Student: The target is a cyclophilin-like fold protein from an uncultured Bartonella species.

Target sequence: MSAQTPSKDRQQNTITVVFLDDNKTCPIKLDDSKQARAFLKLLPLELSLSDFNGTEKIATLPKKLSLDEEPEGFEPKRGDVTYYIPWGNLAIFYKDFRYSEHLVHLGKLGDCMDNFPTGNNISIRIEAD

Starting minibinder: QNKYGVEFSSKELLDMFLEIVKKYGKELLAMDSEEKIKSFFLKYGDDNGLSMDETNVVYLMFKAYKEIYLGLQ

The predicted pose of the binder on its target:
């Protein structure tokens, strides 16, 4: 076999959330994007997510993501895994919310929304592979 | 508000900022870390139904106010 080195842009499509309270897991399907790759390079992460507006869980990342240009923003949907640029927050939406500027889409959670109860802080680890 | 702007107007956000300074300004100026100040504004935004963008606008107004206040001391 000729060793075919994969391109340096070969990507992890799926990463794993581990809910530290009960060790259940949930996949995130990552976007094929520079910002998702920048997020992947921060893994593994342990985060304490706080509730915001009854629609999302948030935590400040230990390092701001490297972005070439600022996106236009978008209207988040249930299951969206996102990054809020001005505060360096990971934001995971468990309900739809109105248009949000400076929000960057990173990926989409699998079917695990029952693990995101309104109001509660939750502790997670996010792992590559 | 159209879908590309904030839900609260600039005047409404300014009024919220002025109320924050009136009610909480002394406490906020005494905080010893930016993380404590940000935590206050996250809670304020949560309590008042602000988006992260609207919360950030009110926070930035306070940050500018704090710079001016400290420059006068």

Tutor: All structures and binding changes here are computed predictions, not measurements.

Student: Would one expect L14F to bind less well than the starting design?

Tutor: No, comparable binding is expected. Neither leucine nor phenylalanine at this spot in the binder's first helix keeps contact with the target. The backbone of binder Gly5 gains a hydrogen bond to target Arg98, but the starting design remains the incumbent.

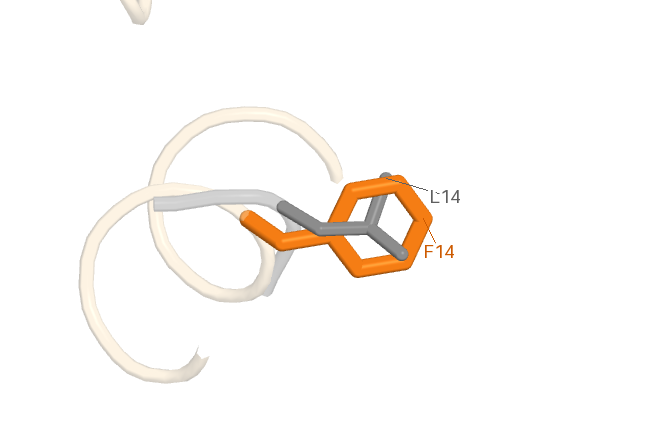
L14F, with no target residue near enough to draw; close-ups show old side chains in gray, new ones in orange and target residues in blue. Throughout, dashed lines are the polar contacts of just the one model drawn; the text counts only contacts that most of the models share.

Student: Gain, loss or no change from E54F?

Tutor: A predicted loss. Glu54, in the binder's third helix, forms a salt bridge with target Arg98, which the uncharged phenylalanine only grazes. Binder Asp53 pairs with Arg98 instead and gives up a hydrogen bond to target Tyr84.

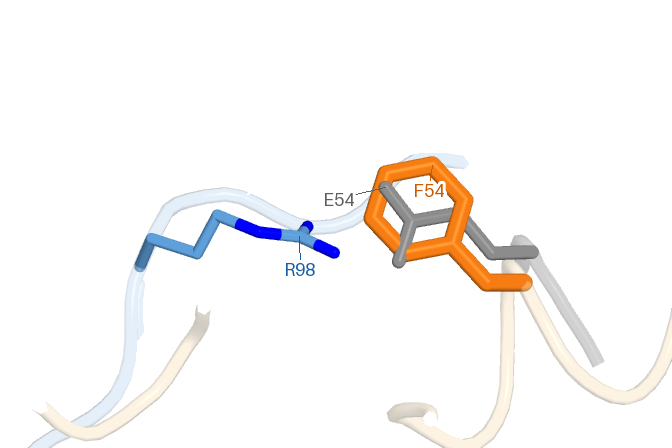
E54F beside target Arg98.

Student: Are S51E and N56L together likely to make the binder stickier?

Tutor: No, it is predicted to be less sticky. Binder loop residue 51 still rests against target Phe97 and adds a salt bridge to Arg98. Binder Leu56 lies against target Pro86 and Trp87 but cannot make asparagine's hydrogen bond to Trp87, and binder Asp53 loses one to target Tyr84. Those losses may outweigh the gains, though neither mutation is isolated.

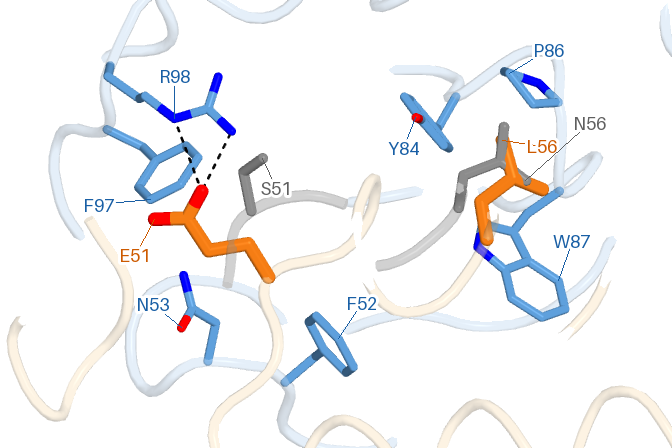
S51E and N56L with target residues including Pro86, Trp87, Phe97 and Arg98.

Student: After M52L and E54A, does binding go down?

Tutor: Yes, predicted binding drops sharply. In the incumbent, binder Met52 nestles among target Phe52, Tyr84 and Trp87, while binder Glu54 pairs with target Arg98. This candidate cannot be placed reliably, so a poorer fit and a missing charge are only possible explanations.

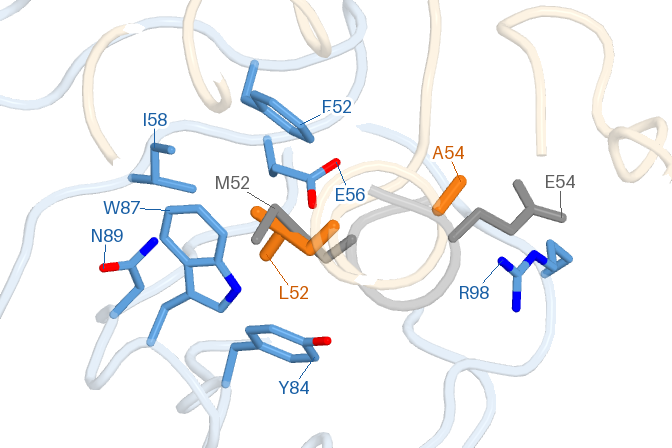
M52L and E54A with target residues including Phe52, Tyr84, Trp87 and Arg98.

Student: True or false: K38E with F41D makes a weaker binder.

Tutor: True, far weaker in the prediction. In the binder's second helix, Lys38 lies against target Trp87 and Phe41 brushes it. Carboxylates may be poor neighbors for that aromatic ring, but there is no dependable bound structure to check.

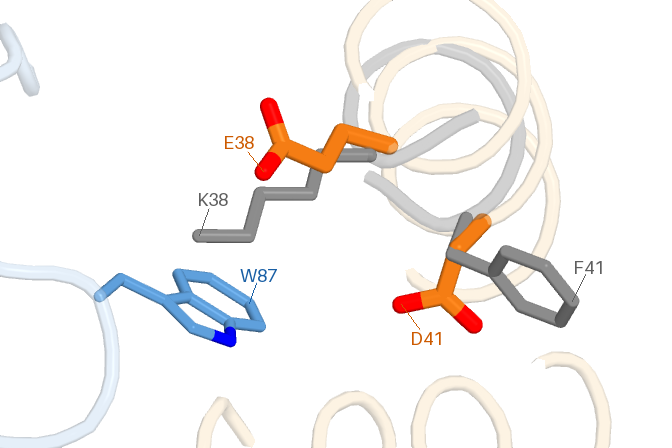
K38E and F41D beside target Trp87.

Student: How's binding affected by M52V, D53S and Y59W?

Tutor: Very negatively, the prediction says. All three sit in the binder's third helix, where Met52 meets the target's aromatic cluster, Asp53 hydrogen-bonds to target Tyr84 and Tyr59 leans on target Trp87. The candidate's placement is uncertain, and no single mutation can take the blame.

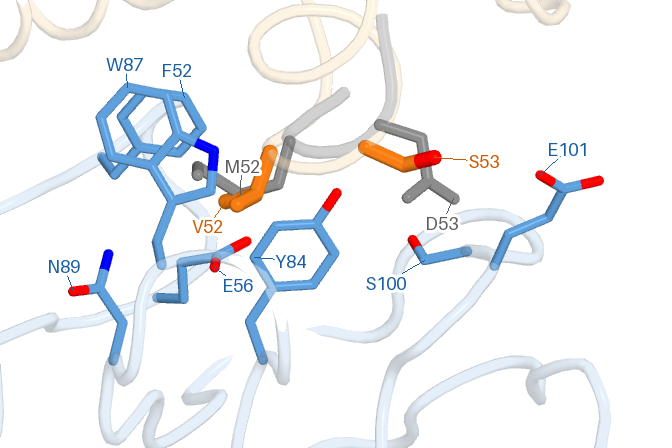
M52V and D53S with target residues including Phe52, Tyr84 and Trp87.

Student: Would one expect E54D to bind less well than the incumbent?

Tutor: Yes, weaker binding is expected. Aspartate keeps the charge but is one carbon shorter, and the salt bridge to target Arg98 fades to a glancing contact. Reach appears to matter as well as charge.

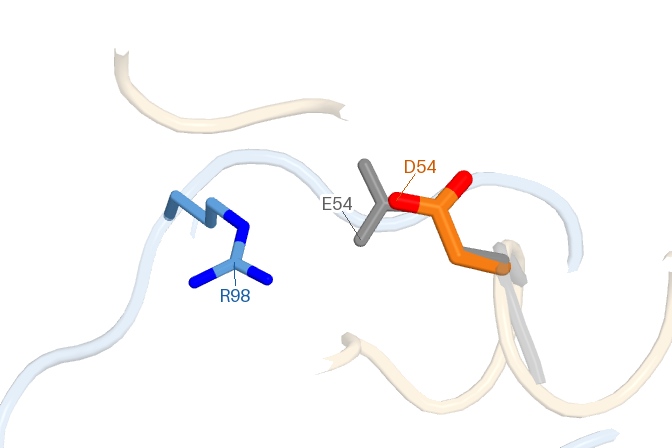
E54D beside target Arg98.

Student: Gain, loss or no change from K3E, K38R and M52Q?

Tutor: A computed loss. Binder residue 3 still has no lasting contact, and Arg38 lies against target Trp87 as the lysine does. Binder Gln52 gains hydrogen bonds to target Glu56 and Asn89 but lacks methionine's packing against Trp87. Burying a polar amide may cost more than those bonds repay, although the other mutations could contribute.

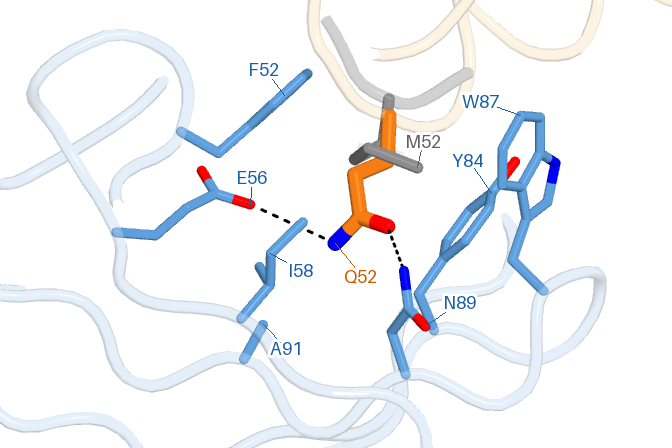
M52Q with target residues including Phe52, Glu56, Tyr84, Trp87 and Asn89.

Student: Are K3V, D46N and D53T likely to make the binder stickier?

Tutor: No, much less sticky, as modelled. Binder residue 3 stays out of steady contact, and Asn46 preserves aspartate's contacts with target Phe52 and Asn53. Binder Thr53, however, only skims target Tyr84, losing the hydrogen bonds and packing there. That makes D53T the main suspect, without proving it.

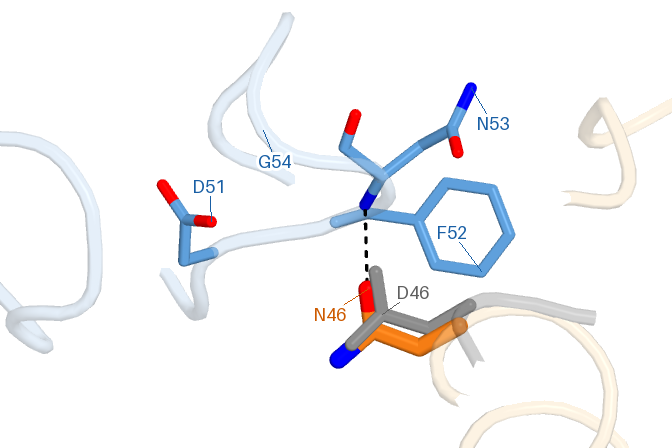
D46N with target Asp51, Phe52, Asn53 and Gly54.

Student: After L14F and D46S, does binding go down?

Tutor: No, predicted binding goes up, and this candidate becomes the incumbent. Binder Phe14 makes no steady contact, while Ser46, in the second helix, keeps the packing against target Phe52 and the hydrogen bond to Asn53's backbone. Binder Asn2 and Asp53 gain hydrogen bonds to target Arg98 and His102, respectively. Since L14F alone changes little, the small, uncharged serine plausibly helps, though the pair may act together.

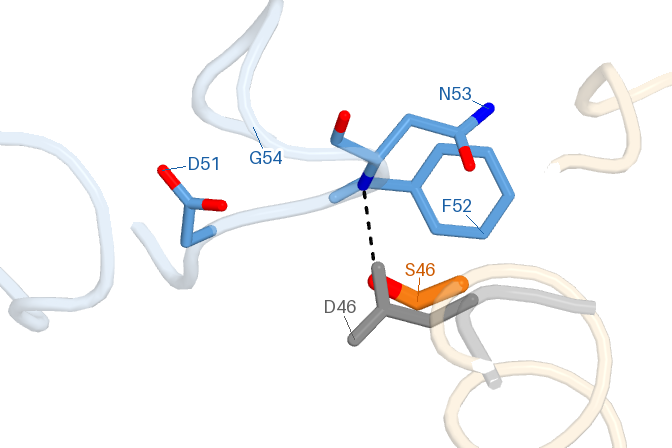
D46S with target Asp51, Phe52, Asn53 and Gly54.

Student: True or false: adding Y4K and E67K weakens binding.

Tutor: False; predicted binding barely shifts, so neither is kept. Binder Tyr4, in the opening loop, only brushes target Arg98, and Lys4 finds no steady partner. Binder position 67, in the third helix, has none with either charge.

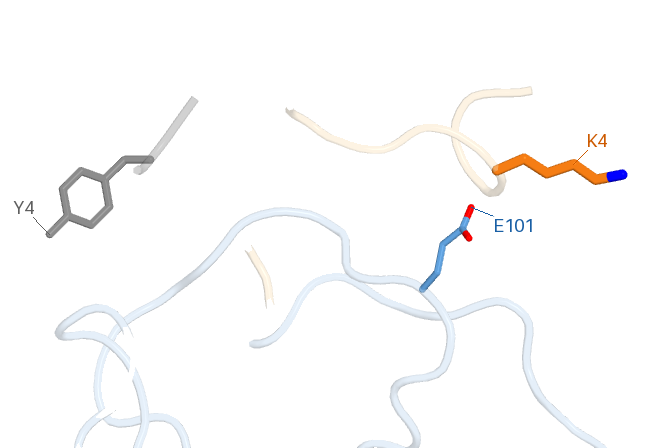
Y4K near target Glu101, with the old binder laid onto the new pose.

Student: How's binding affected by M16I?

Tutor: Negatively, by a large predicted margin. Neither residue at this first-helix position holds contact with the target, yet binder Asn2 and Gly49 lose backbone hydrogen bonds to target Arg98. Branched isoleucine might disturb the binder's own packing; direct contacts don't explain the drop.

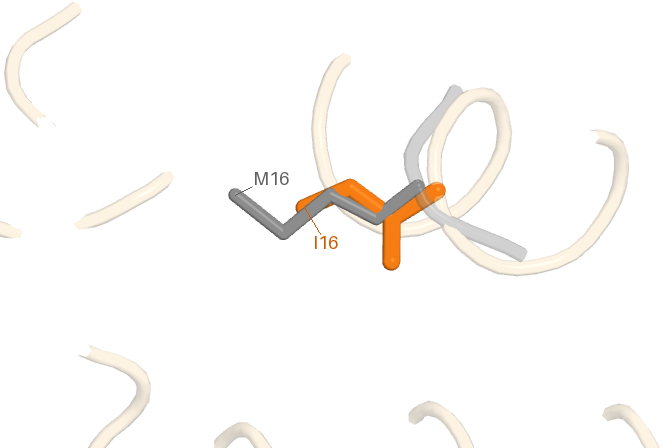
M16I, with no target residue near enough to draw.

Student: Would one expect V6W, K38Y and E54F to bind less well than the incumbent?

Tutor: Yes, far weaker binding is expected, with no trustworthy placement. Bulky rings replace binder Val6, which grazes target Arg98, Lys38, which rests on target Trp87, and the salt-bridging Glu54. E54F is unfavorable alone in the starting design, so it probably contributes.

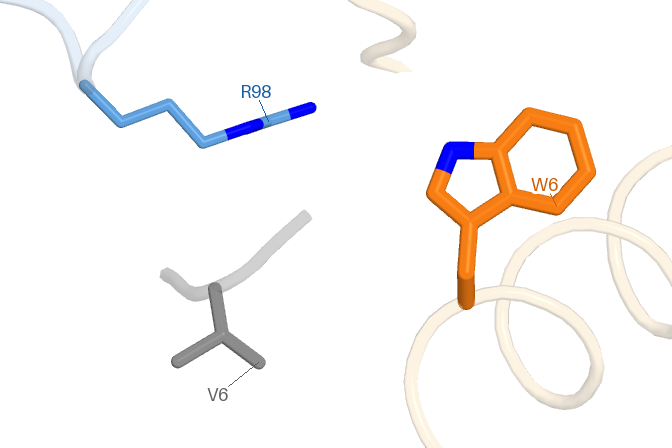
V6W near target Arg98, with the candidate laid onto the earlier design's pose.

Student: Gain, loss or no change from K38W and E54Y?

Tutor: A large predicted loss. Tyrosine cannot supply glutamate's charge for target Arg98, and tryptophan may crowd target Trp87 where the slender lysine fits. Both are inferences, as no convincing bound arrangement emerges.

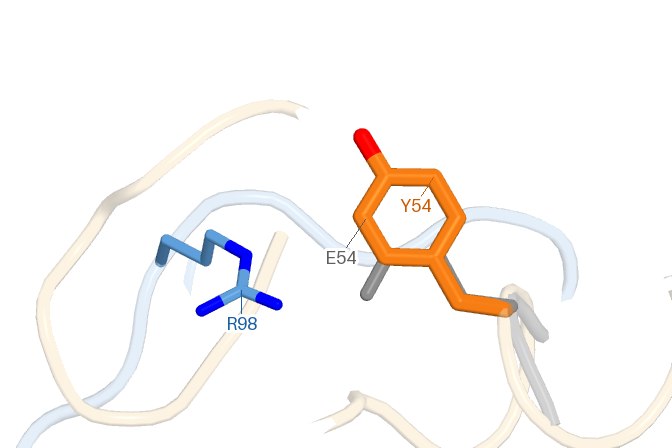
E54Y near target Arg98, with the candidate laid onto the earlier design's pose.

Student: Are V6F, E7K and E67K likely to make the binder stickier?

Tutor: Yes, it is predicted to be stickier, and all three join the incumbent. Binder Glu7 by now only brushes target Arg98 and Tyr99, whereas Lys7 lies against Arg98, perhaps through its hydrocarbon stretch, given their like charges. Binder Phe6 and Lys67 have no steady contacts. Backbone hydrogen bonds form from binder Gly5 to target Arg98 and from binder Met52 and Asp53 to target Tyr84, and Asp53 escapes the like charge of target Glu101. The binder may simply sit better, with no one mutation clearly responsible.

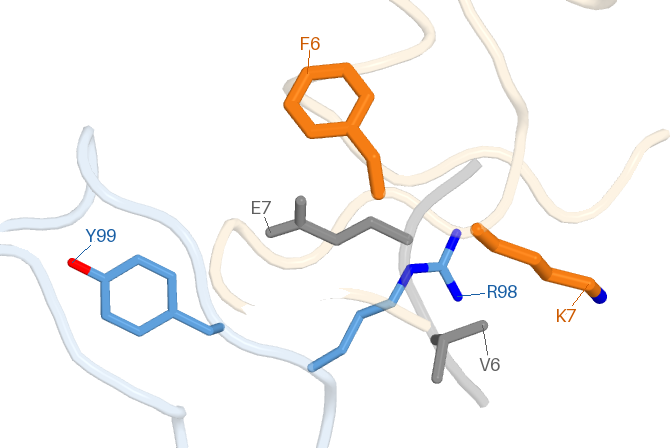
E7K and V6F with target Arg98 and Tyr99.

Student: After Y4K on this incumbent, does binding go down?

Tutor: No, computed binding rises, and the mutation is kept. Binder Tyr4 hardly reaches target Tyr99, but Lys4 settles against it, and binder Asp53 gains packing against target Ser100. Flexible lysine can lie along an aromatic ring. The earlier, neutral candidate with Y4K lacks V6F and E7K, so the benefit seems to depend on the surrounding loop.

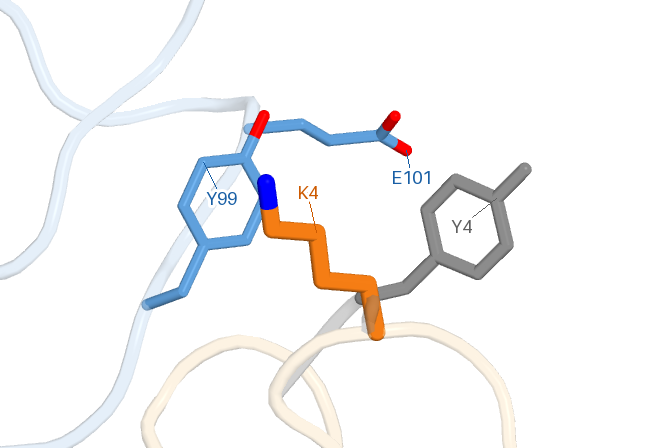
Y4K with target Tyr99 and Glu101.

Student: True or false: K4R, F41P and N56Y make a weaker binder.

Tutor: True, according to the prediction. Binder Arg4 keeps the contact with target Tyr99. Binder Tyr56 meets target Pro86 and Trp87 but lacks asparagine's hydrogen bond, while Pro41 loses a faint Trp87 contact and may distort the binder's second helix. Their effects cannot be separated here.

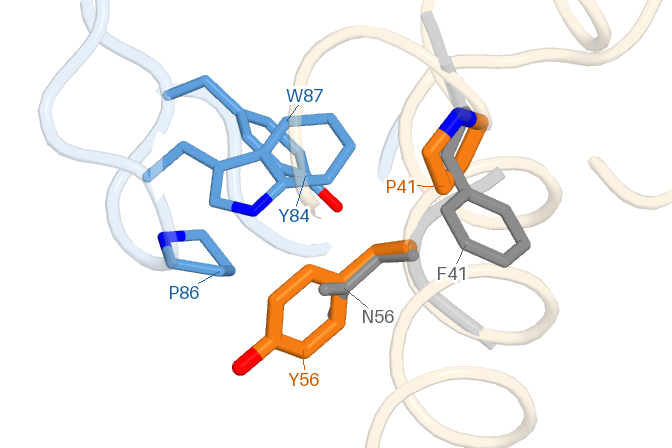
N56Y and F41P with target Tyr84, Pro86 and Trp87.

Student: How's binding affected by K38M and Y59R?

Tutor: Negatively, as modelled. Binder Met38 still lies against target Trp87, but Arg59 scarcely touches it, unlike the tyrosine it replaces. Losing that contact between rings is a plausible cause, though K38M may share the blame.

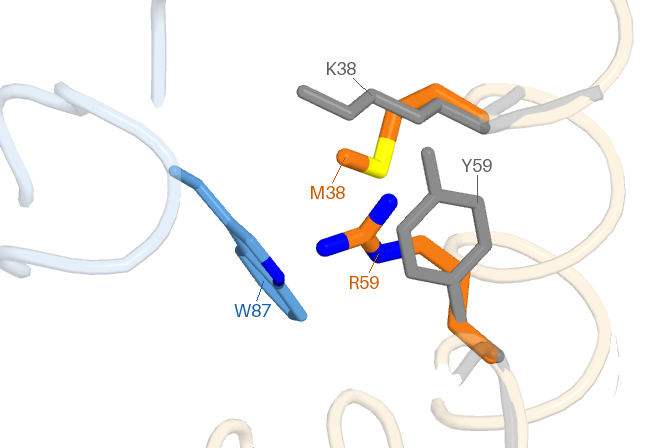
K38M and Y59R beside target Trp87.

Student: Would one expect S46V to bind less well than the incumbent?

Tutor: Yes, much weaker binding is expected. Valine still touches target Phe52, but its side chain cannot hydrogen-bond to the backbone of target Asn53, as aspartate, asparagine and serine all do here. This lone mutation suggests that the polar link matters, although valine's branched shape may also fit poorly.

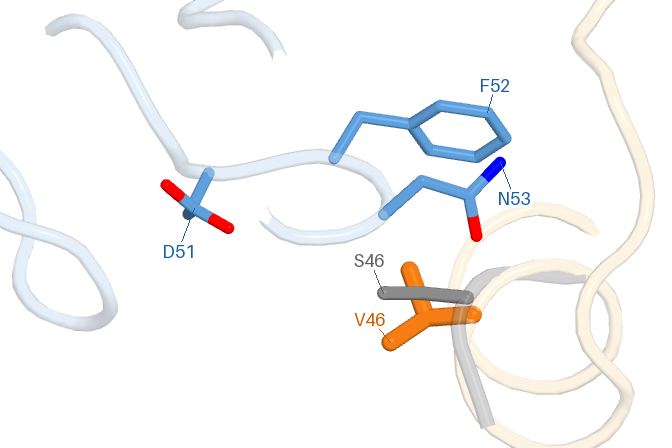
S46V with target Asp51, Phe52 and Asn53.

Student: Which design comes out best overall?

Tutor: The one carrying Y4K, V6F, E7K, L14F, D46S and E67K. It is predicted to bind far better than the start, with a confidently modelled interface.

Final sequence: QNKKGFKFSSKELFDMFLEIVKKYGKELLAMDSEEKIKSFFLKYGSDNGLSMDETNVVYLMFKAYKKIYLGLQ

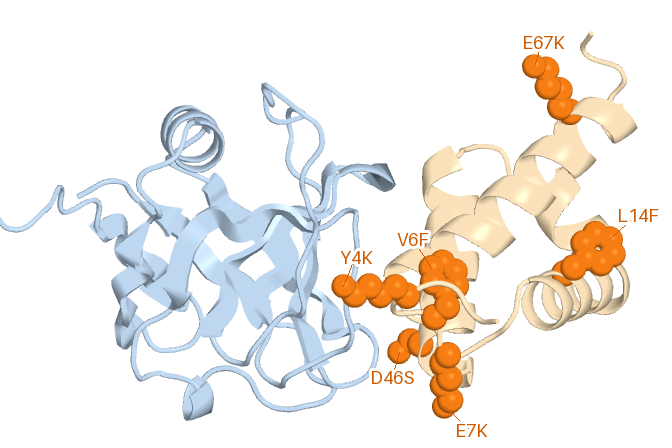
The final complex, with the target pale blue, the binder pale orange and side chains that differ from the start as orange spheres.

Student: So what does this target want from a binder?

Tutor: The predictions favor covering its aromatic patch of Phe52, Tyr84 and Trp87. On the binder, that means hydrophobic Leu42 and Met52, with slender Lys38, aromatic Tyr59 and hydrogen-bonding Asn56 around the tryptophan. Much of that evidence comes from combined mutations, and Leu42 is never varied.

They also favor well-placed polar groups: a small hydrogen-bonding residue at binder position 46 for the backbone of target Asn53, aspartate at 53 for target Tyr84 and Ser100, and glutamate at 54, long enough to reach target Arg98. In the binder's opening loop, Lys4 and Lys7 suit target Tyr99 and Arg98 in the final sequence.

They disfavor shortening or neutralizing binder Glu54, trading the hydrogen bonds at 46 or 56 for packing alone, and treating a position away from the interface, such as binder Met16, as free to change.